Q: How can a helical binder hold a surface where nonpolar side chains lie among exposed backbone groups and charges? That is the problem this site on a MoaD/ThiS family protein poses for a 91-residue minibinder.

The target is: MRVKVSMVGLLEGVLPAGKDVIEAESMTVGGVLDTLVMRYGSIAADKLRDGTDLREGLSLLVNGRNVLSLPDKFQTKLEDGDEIVITVRVSGG

The starting binder is: ESLLERIKKLLNEMVEEEEFEDLQIQAYAYSLVKIRELEEQEEGEEDEETLDSLARRLRRFRRFVERNIKNRRVKRLIREAVEIVEEIRAQ

Computed backbone of the complex, before any changes:
């Protein structure tokens, strides 16, 4: 299974090319975040997470839907070809 | 500076200027995704469906801003973004 991840807008350079592809046999939205933190280190953890939660001020979209409006939220199971988009809702400046 | 880069800058300025709700953040984020898709294509060979999708997203965003946002700068930014995407489609 392949899941596309994009970080767009005013996020500070968490992903080198602003996007990534994650391959796994099965994966949840939370699993995608864990994978990104493992790949890109503590800077990614600090920018994406607040403890075990998505950092406040970010929006994470699963195929265009805010993850928080999904029934299973971060435990939502992803399917092959799914797209996750992460962006900042408000400027940190 | 390419026309697509100008649209990105206008959109970024909008979200720096106004705190939008979830639906508008979705529109912003997916517009940027579409722009990135177009940037990965060769100039003059941009996918018509992707351009149309971007244009529809920006026009919907403009309707929302015109009706619900009082900030004149935000209105100017989205109007310019729409004008630019329509210019690209006309090429």
């Amino acid at each position: 299974m392949r899941v596309k991840v994009s970080m767009v807008g005013l996020l500070e350079g968490v992903l080198p090319a602003g996007k990534d592809v994650i391959e796994a046999e099965s994966m949840t939205v939370g699993g995608v975040l864990d994978t990104l933190v493992m790949r890109y280190g503590s800077i990614a953890a600090d920018k994406l997470r607040d403890g075990t939660d998505l950092r406040e001020g970010l929006s994470l979209l699963v195929n265009g839907r805010n993850v928080l409006s999904l029934p299973d939220k971060f435990q939502t199971k992803l399917e092959d070809g799914d797209e996750i988009v992460i962006t900042v809702r408000v400027s940190g400046g | 500076e390419s026309l697509l880069e100008r649209i990105k800058k206008l959109l970024n300025e909008m979200v720096e200027e106004e705190e939008f709700e979830d639906l508008q953040i979705q529109a912003y984020a997916y517009s940027l995704v579409k722009i990135r898709e177009l940037e990965e294509q060769e100039e003059g060979e941009e996918d018509e469906e992707t351009l149309d999708s971007l244009a529809r997203r920006l026009r919907r965003f403009r309707r929302f801003v015109e009706r619900n946002i009082k900030n004149r700068r935000v209105k100017r930014l989205i109007r310019e973004a729409v004008e630019i995407v329509e210019e690209i489609r006309a090429q």

A: It needs to cover the nonpolar patches while giving buried polar groups partners to replace water. All the structures and outcomes here are computational predictions about the interface, not measurements. Each trial mutates the best binder so far, the template, and is compared with it.

Q: Assume Phe20 goes to Leu and Glu21 to Asp. Is binding predicted to drop?

A: Both sit in a loop, where Phe20's backbone hydrogen-bonds to target Arg89 and Glu21 grazes it. Binding is predicted to rise sharply, so this becomes the template. Those contacts persist, and binder Ile25 now packs against target Thr87. The loop may seat better, though neither mutation can be credited alone.

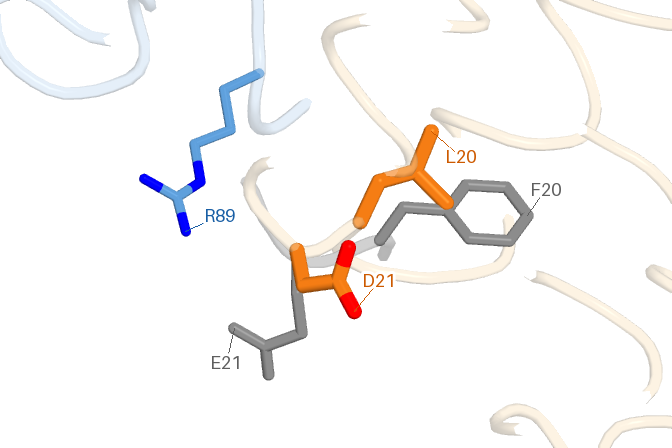
Phe20 to Leu and Glu21 to Asp beside target Arg89, with old side chains gray, new ones orange and target residues blue. These views use one predicted model apiece and draw its polar contacts as dashes; the text counts only contacts that most of the models share.

Q: Would Arg36 to Val hurt the binder's grip?

A: Arg36, in helix 2, hydrogen-bonds to the backbone of target Met7 and Gly18. The predicted grip weakens greatly. Valine only brushes target Lys19, the binder shifts, and packing against target Thr87 and Val90 is lost. A short nonpolar side chain cannot make those bonds, which probably anchor the helix.

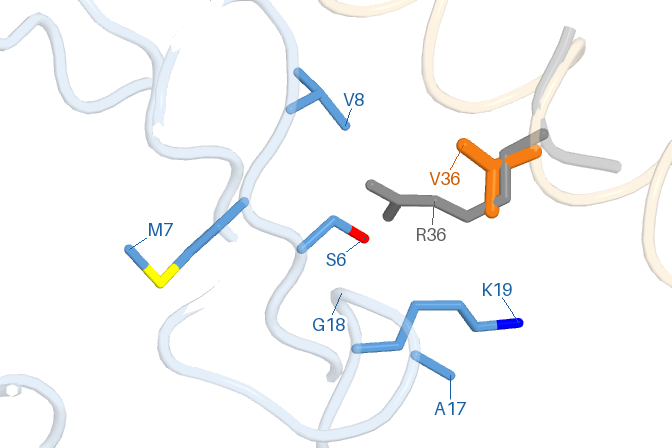
Arg36 to Val near target Met7, Gly18 and Lys19.

Q: Would Glu19 to Asp with Ala29 to Thr help or hurt?

A: Loop residue Glu19 forms a salt bridge with target Arg89 and rests on Val90; Ala29, in helix 2, lightly touches target Val8, Leu61, Val85 and Thr87. The pair is predicted to hurt badly, leaving no reliable binding arrangement. Aspartate may be too short, or threonine too bulky.

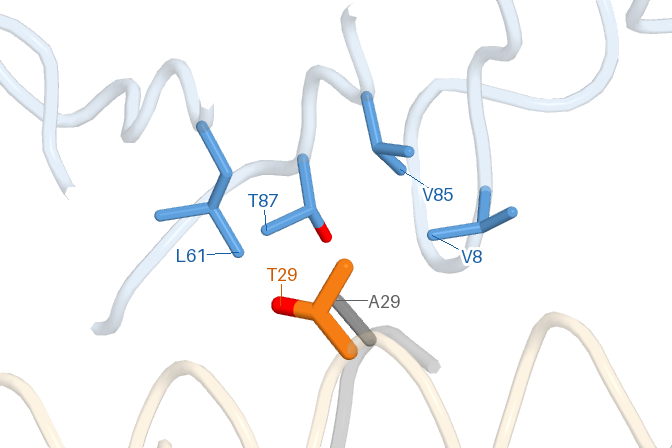
Ala29 to Thr among target Val8, Leu61, Val85 and Thr87.

Q: Suppose Tyr30 goes to Leu. Does predicted binding fall?

A: Tyr30, in helix 2, lies against target Leu61, Gly64 and Val85 and hydrogen-bonds to Gly64's backbone. Yes, it is predicted to fall. Leucine keeps only the Leu61 contact, and although binder Ile25 gains target Ser59, that apparently cannot replace the ring and hydroxyl.

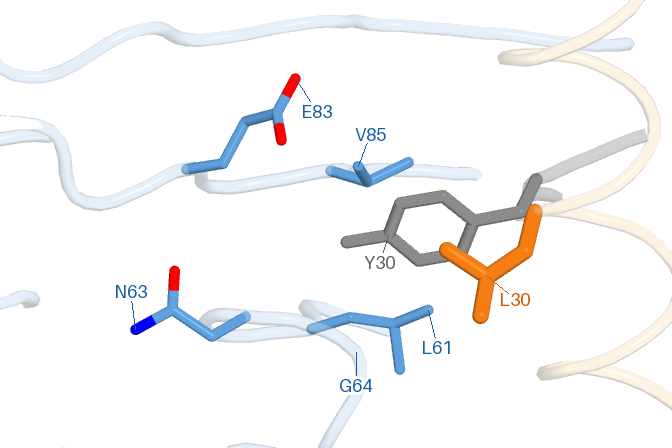
Tyr30 to Leu near target Leu61, Gly64 and Val85.

Q: Would Tyr30 to Asn loosen the hold?

A: The same tyrosine packing and hydrogen bond are at stake, and yes, the modelled hold weakens. Asparagine scarcely reaches target Leu61 and Gly64. Binder Gln26 picks up target Arg65 and Asn66, while binder Asp22 loses its bond to Asn66. Polarity without reach seems insufficient.

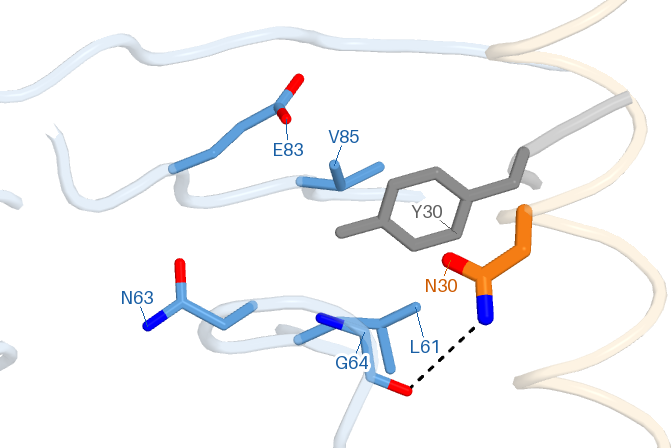
Tyr30 to Asn near target Leu61, Gly64 and Val85.

Q: Does Leu20 back to Phe, with Tyr30 to His, help or hurt?

A: Leu20's backbone bonds to target Arg89, and Tyr30 covers the patch around target Leu61. This is expected to hurt greatly, with no dependable placement of the binder. Histidine may cover the patch poorly, but its effect cannot be separated from the reversal.

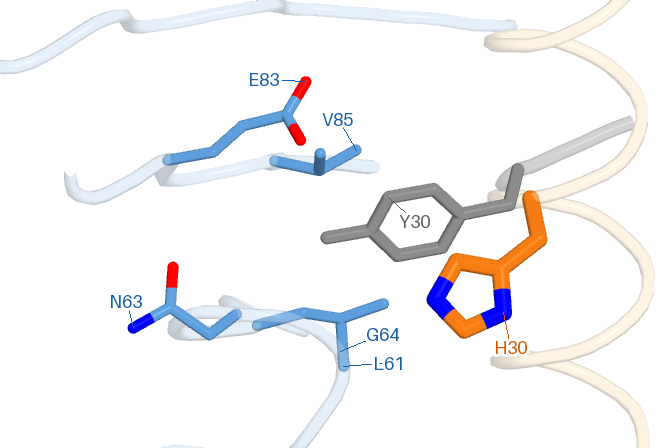
Tyr30 to His near target Leu61, Gly64 and Val85.

Q: Assume Asn12 to Asp and Ile25 to His are introduced. Is binding predicted to drop?

A: Asn12, in helix 1, contacts target Leu10; Ile25, in helix 2, contacts target Thr87 and Arg89. Yes, a steep drop is predicted. Asp12 merely grazes target Gly9. His25 keeps Arg89 and hydrogen-bonds to target Ser59 but leaves Thr87, and binder Asp22 loses target Asn66. Either mutation may be too polar for its packing role.

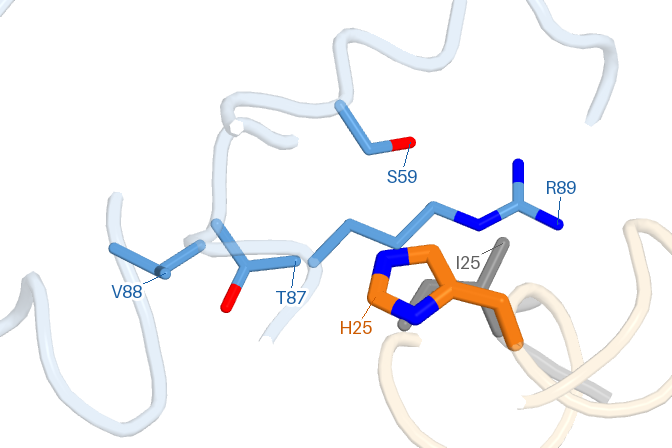
Ile25 to His near target Ser59, Thr87 and Arg89.

Q: Would Glu19 to Phe weaken the grip?

A: Glu19 pairs with target Arg89 and touches Val90. Yes, predicted binding is much weaker. The ring lies against target Arg89 and Ser91, and binder Ile25 loses target Thr87. Aromatic packing seems a poor substitute for the charge pair.

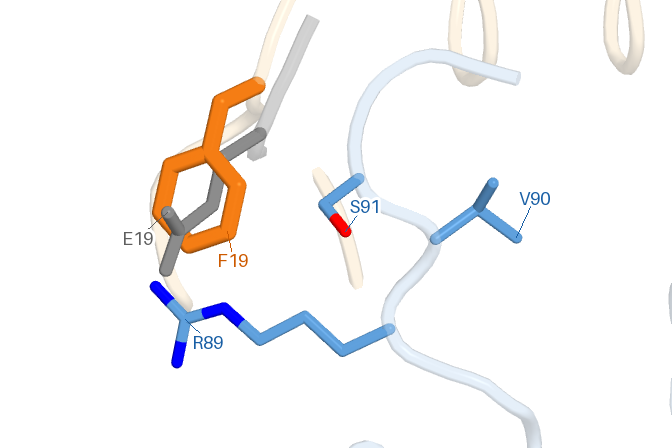
Glu19 to Phe beside target Arg89, Val90 and Ser91.

Q: Would Glu19 to Tyr with Leu20 to Glu help or hurt?

A: Both hold target Arg89, by salt bridge and backbone bond respectively. The computed interaction suffers heavily. Tyr19 makes a backbone hydrogen bond with Arg89, which Glu20 hardly reaches. Binder Ala29 replaces Ile25 and Tyr28 against target Thr87, and binder Asn12 leaves target Leu10. Moving the charge along apparently fails to restore the bridge.

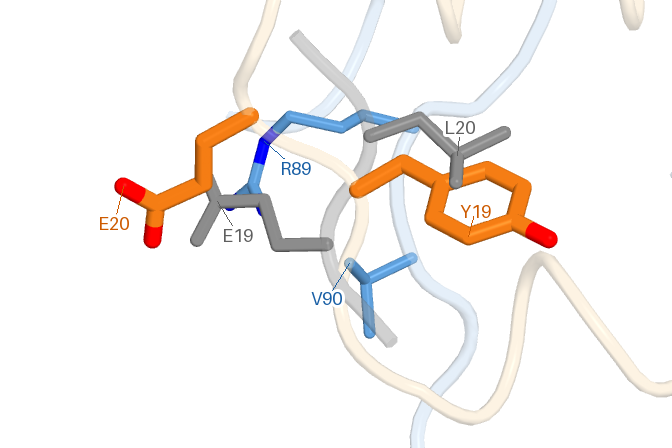
Glu19 to Tyr and Leu20 to Glu beside target Arg89 and Val90.

Q: Take Asp22 to Glu with Tyr30 to Phe. Is binding expected to fall?

A: Asp22, in helix 2, hydrogen-bonds to target Asn66 and pairs with Arg89, while Tyr30 bonds to target Gly64. Yes, it is expected to fall a long way, and no trustworthy complex emerges. The longer acid or the missing hydroxyl could be responsible.

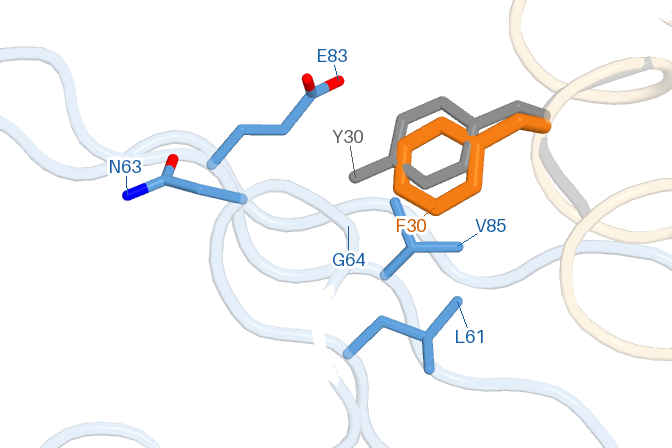
Tyr30 to Phe near target Leu61, Gly64 and Val85.

Q: Would Glu16 to Met hurt the grip?

A: Glu16, in helix 1, rests against target Ser91. No, the predicted grip improves, and this becomes the template. Methionine only brushes target Leu10 and Ser91, while binder Ile25 gains target Ser59. An uncharged side chain may suit Leu10 better, though such light contacts explain little.

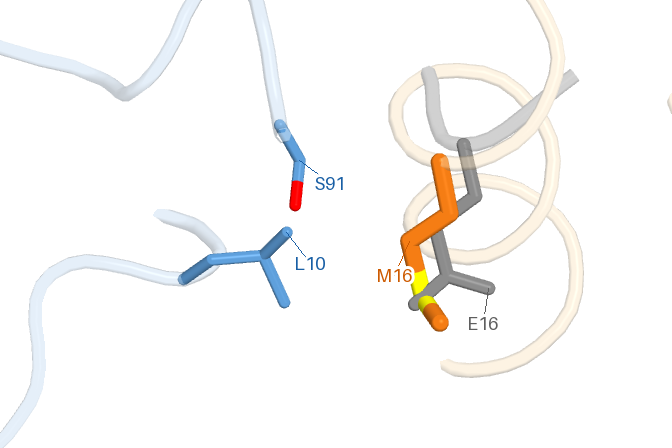
Glu16 to Met near target Leu10 and Ser91.

Q: Do Asn12 to Leu and Gln26 to Leu together help or hurt?

A: Asn12 touches target Leu10, and Gln26, in helix 2, hydrogen-bonds to the backbone of target Gly64. They are predicted to hurt severely, leaving the binder's position uncertain. Leucine's side chain cannot make that bond, a plausible cause, but neither mutation is isolated.

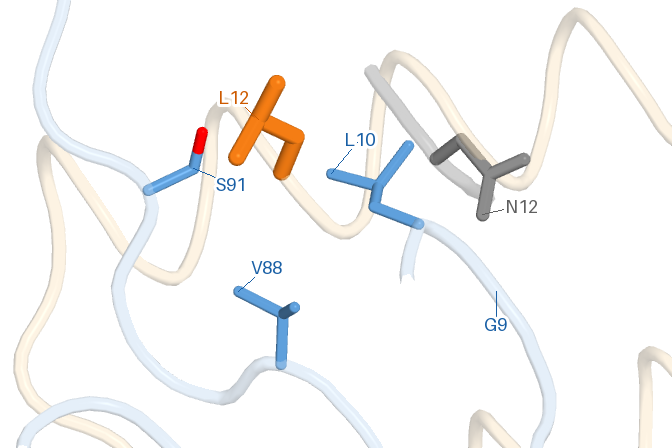
Asn12 to Leu, laid onto the earlier design's pose, near target Gly9 and Leu10.

Q: Assume Ile25 goes to Met. Is binding predicted to drop?

A: Ile25 now contacts target Ser59, Thr87 and Arg89. No, it is predicted to stay about level, and the template is unchanged. Methionine keeps only Arg89, but binder Met16 settles on target Leu10 and binder Asp22 bonds to target Ser69, perhaps compensating.

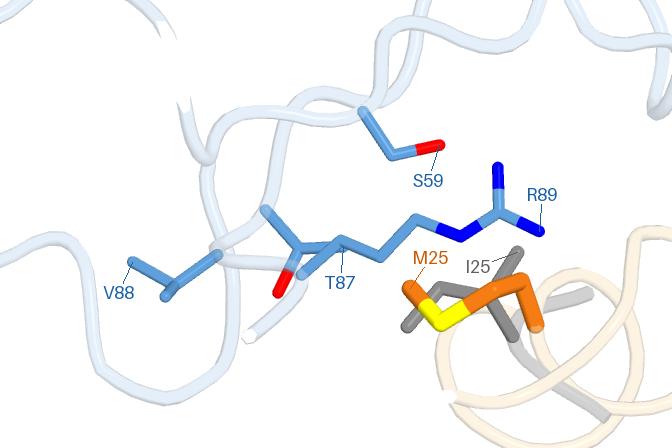
Ile25 to Met near target Ser59, Thr87 and Arg89.

Q: Would Glu18 to Asp loosen the hold?

A: Glu18, in the loop, only skims target Arg89. Yes, modelled binding weakens. Aspartate grazes target Val90, binder Glu19 gains target Ser91 and Gly92, and binder Met16 gains target Leu10. However, binder Ile25 loses target Ser59 and Thr87, which may matter more.

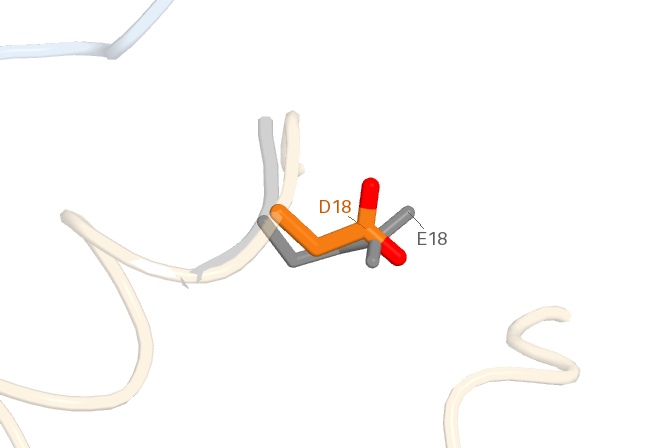
Glu18 to Asp, with no target residue close enough to draw.

Q: Would Phe61 to Leu help or hurt?

A: Binder Phe61, in helix 3, has no steady target contact. The mutation is predicted to help, and joins the template. Leucine makes no steady contact either, yet binder Lys8 now pairs with target Glu12, Asn12 meets target Gly9, and Val15 meets target Leu10. Target Arg89 loses its salt bridge to binder Asp22 and its earlier bond to binder Leu20, though it is linked to Leu20 backbone to backbone. Internal repacking may reposition helix 1.

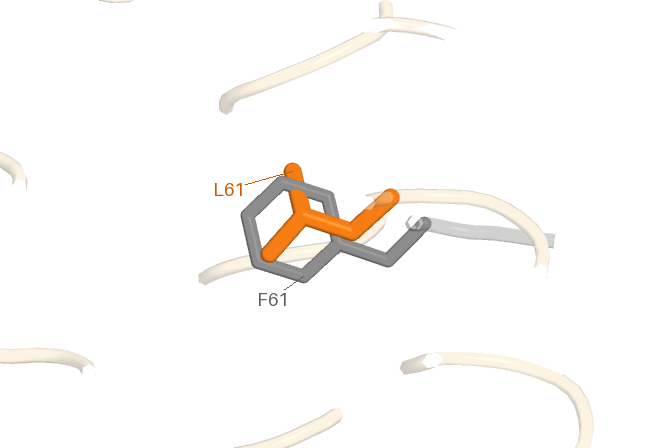
Phe61 to Leu, with no target residue close enough to draw.

Q: Suppose Ile25 goes to Gln. Does predicted binding fall?

A: Ile25 still spans target Ser59, Thr87 and Arg89. Yes, the predicted fall is large. Glutamine retains only Ser59, binder Val15 and Met16 lose target Leu10, and Val15 also loses target Val88. A polar side chain probably fills this spot poorly, unsettling helix 1.

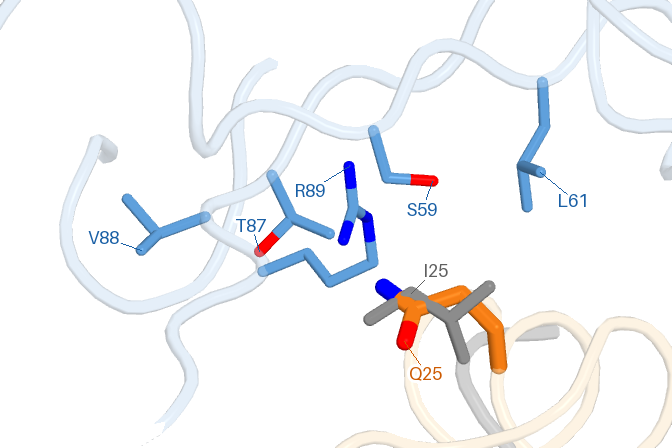
Ile25 to Gln near target Ser59, Thr87 and Arg89.

Q: Would Asn12 to Thr hurt the grip?

A: Asn12 lies against target Gly9 and Leu10. Yes, the computed grip weakens. Threonine just brushes Leu10, binder Val15 and Met16 both lose it, and Val15 loses target Arg89. Branching near the backbone may disturb how helix 1 meets this target loop.

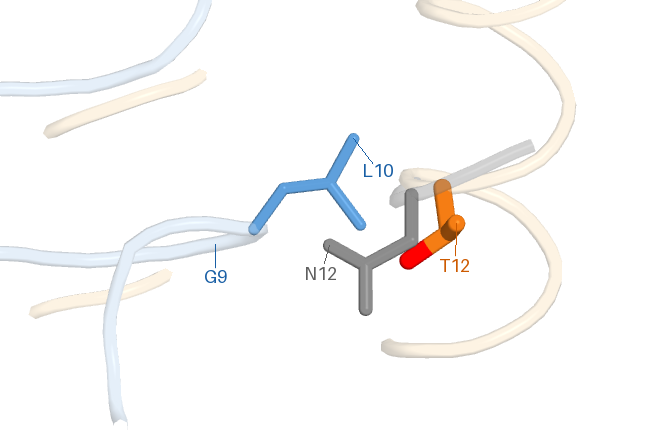
Asn12 to Thr beside target Gly9 and Leu10.

Q: On the current template, does Ile25 to Met help or hurt?

A: Isoleucine again starts against target Ser59, Thr87 and Arg89. This time the mutation is predicted to hurt greatly. Methionine keeps Ser59 and Arg89, but binder Val15 leaves target Val88 and binder Leu20 loses its backbone bond with Arg89. The templates differ only at binder position 61, so that mutation may leave less room to adjust.

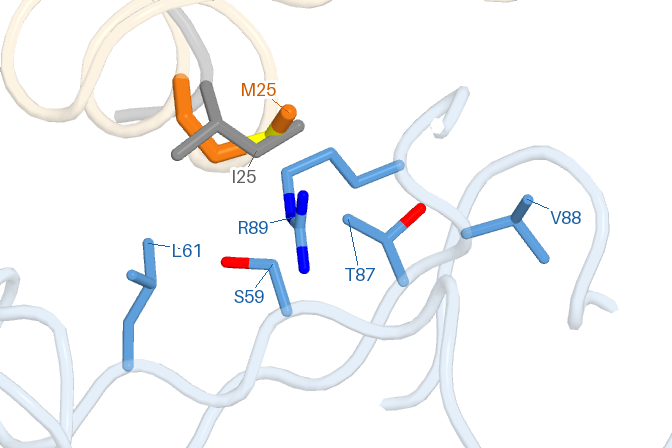
Ile25 to Met near target Ser59, Leu61, Thr87 and Arg89.

Q: Assume Glu5 to Gln and Glu48 to Arg are introduced. Is binding predicted to drop?

A: Neither Glu5, in helix 1, nor Glu48, in helix 3, touches the target consistently. No, predicted binding holds about steady, and the template stays. The replacements also make no lasting contact, which probably explains it.

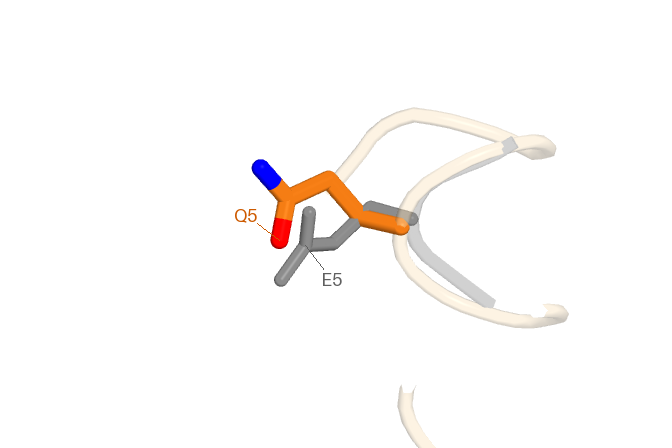
Glu5 to Gln, with no target residue close enough to draw.

Q: Which design comes out best overall?

A: The one carrying Phe20 to Leu, Glu21 to Asp, Glu16 to Met and Phe61 to Leu. It is predicted to bind far better than the start, with a confidently modelled interface.

Its sequence is: ESLLERIKKLLNEMVMEEELDDLQIQAYAYSLVKIRELEEQEEGEEDEETLDSLARRLRRLRRFVERNIKNRRVKRLIREAVEIVEEIRAQ

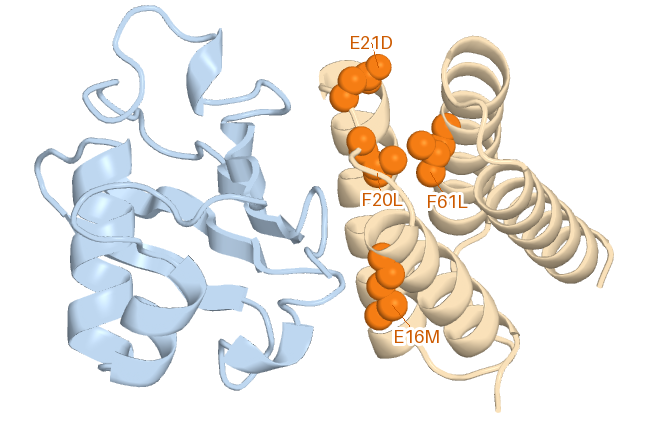
The final complex, with the target pale blue, the binder pale orange and side chains that differ from the start as orange spheres.

Q: What does this target want from a binder?

A: Along helix 2, the predictions favor close packing combined with hydrogen bonds to the target's backbone. Ile25 supplies a branched nonpolar side chain against target Ser59, Thr87 and Arg89. Tyr30 covers target Leu61 and Val85 and, like binder Gln26, bonds to target Gly64. Arg36 provides a long donor reaching target Met7 and Gly18.

In the binder's loop, they favor Glu19 pairing with target Arg89, alongside binder Leu20 and Asp21. In helix 1, they favor Asn12 and nonpolar Val15 and Met16 around target Leu10, apparently aided by leucine at binder position 61.

They disfavor replacing Tyr30 or Arg36 with smaller residues, putting aromatics at 19 or polar residues at 25, shortening Glu18, and placing threonine at 12. Even a tolerated swap, such as methionine at 25, can become costly once the binder changes elsewhere.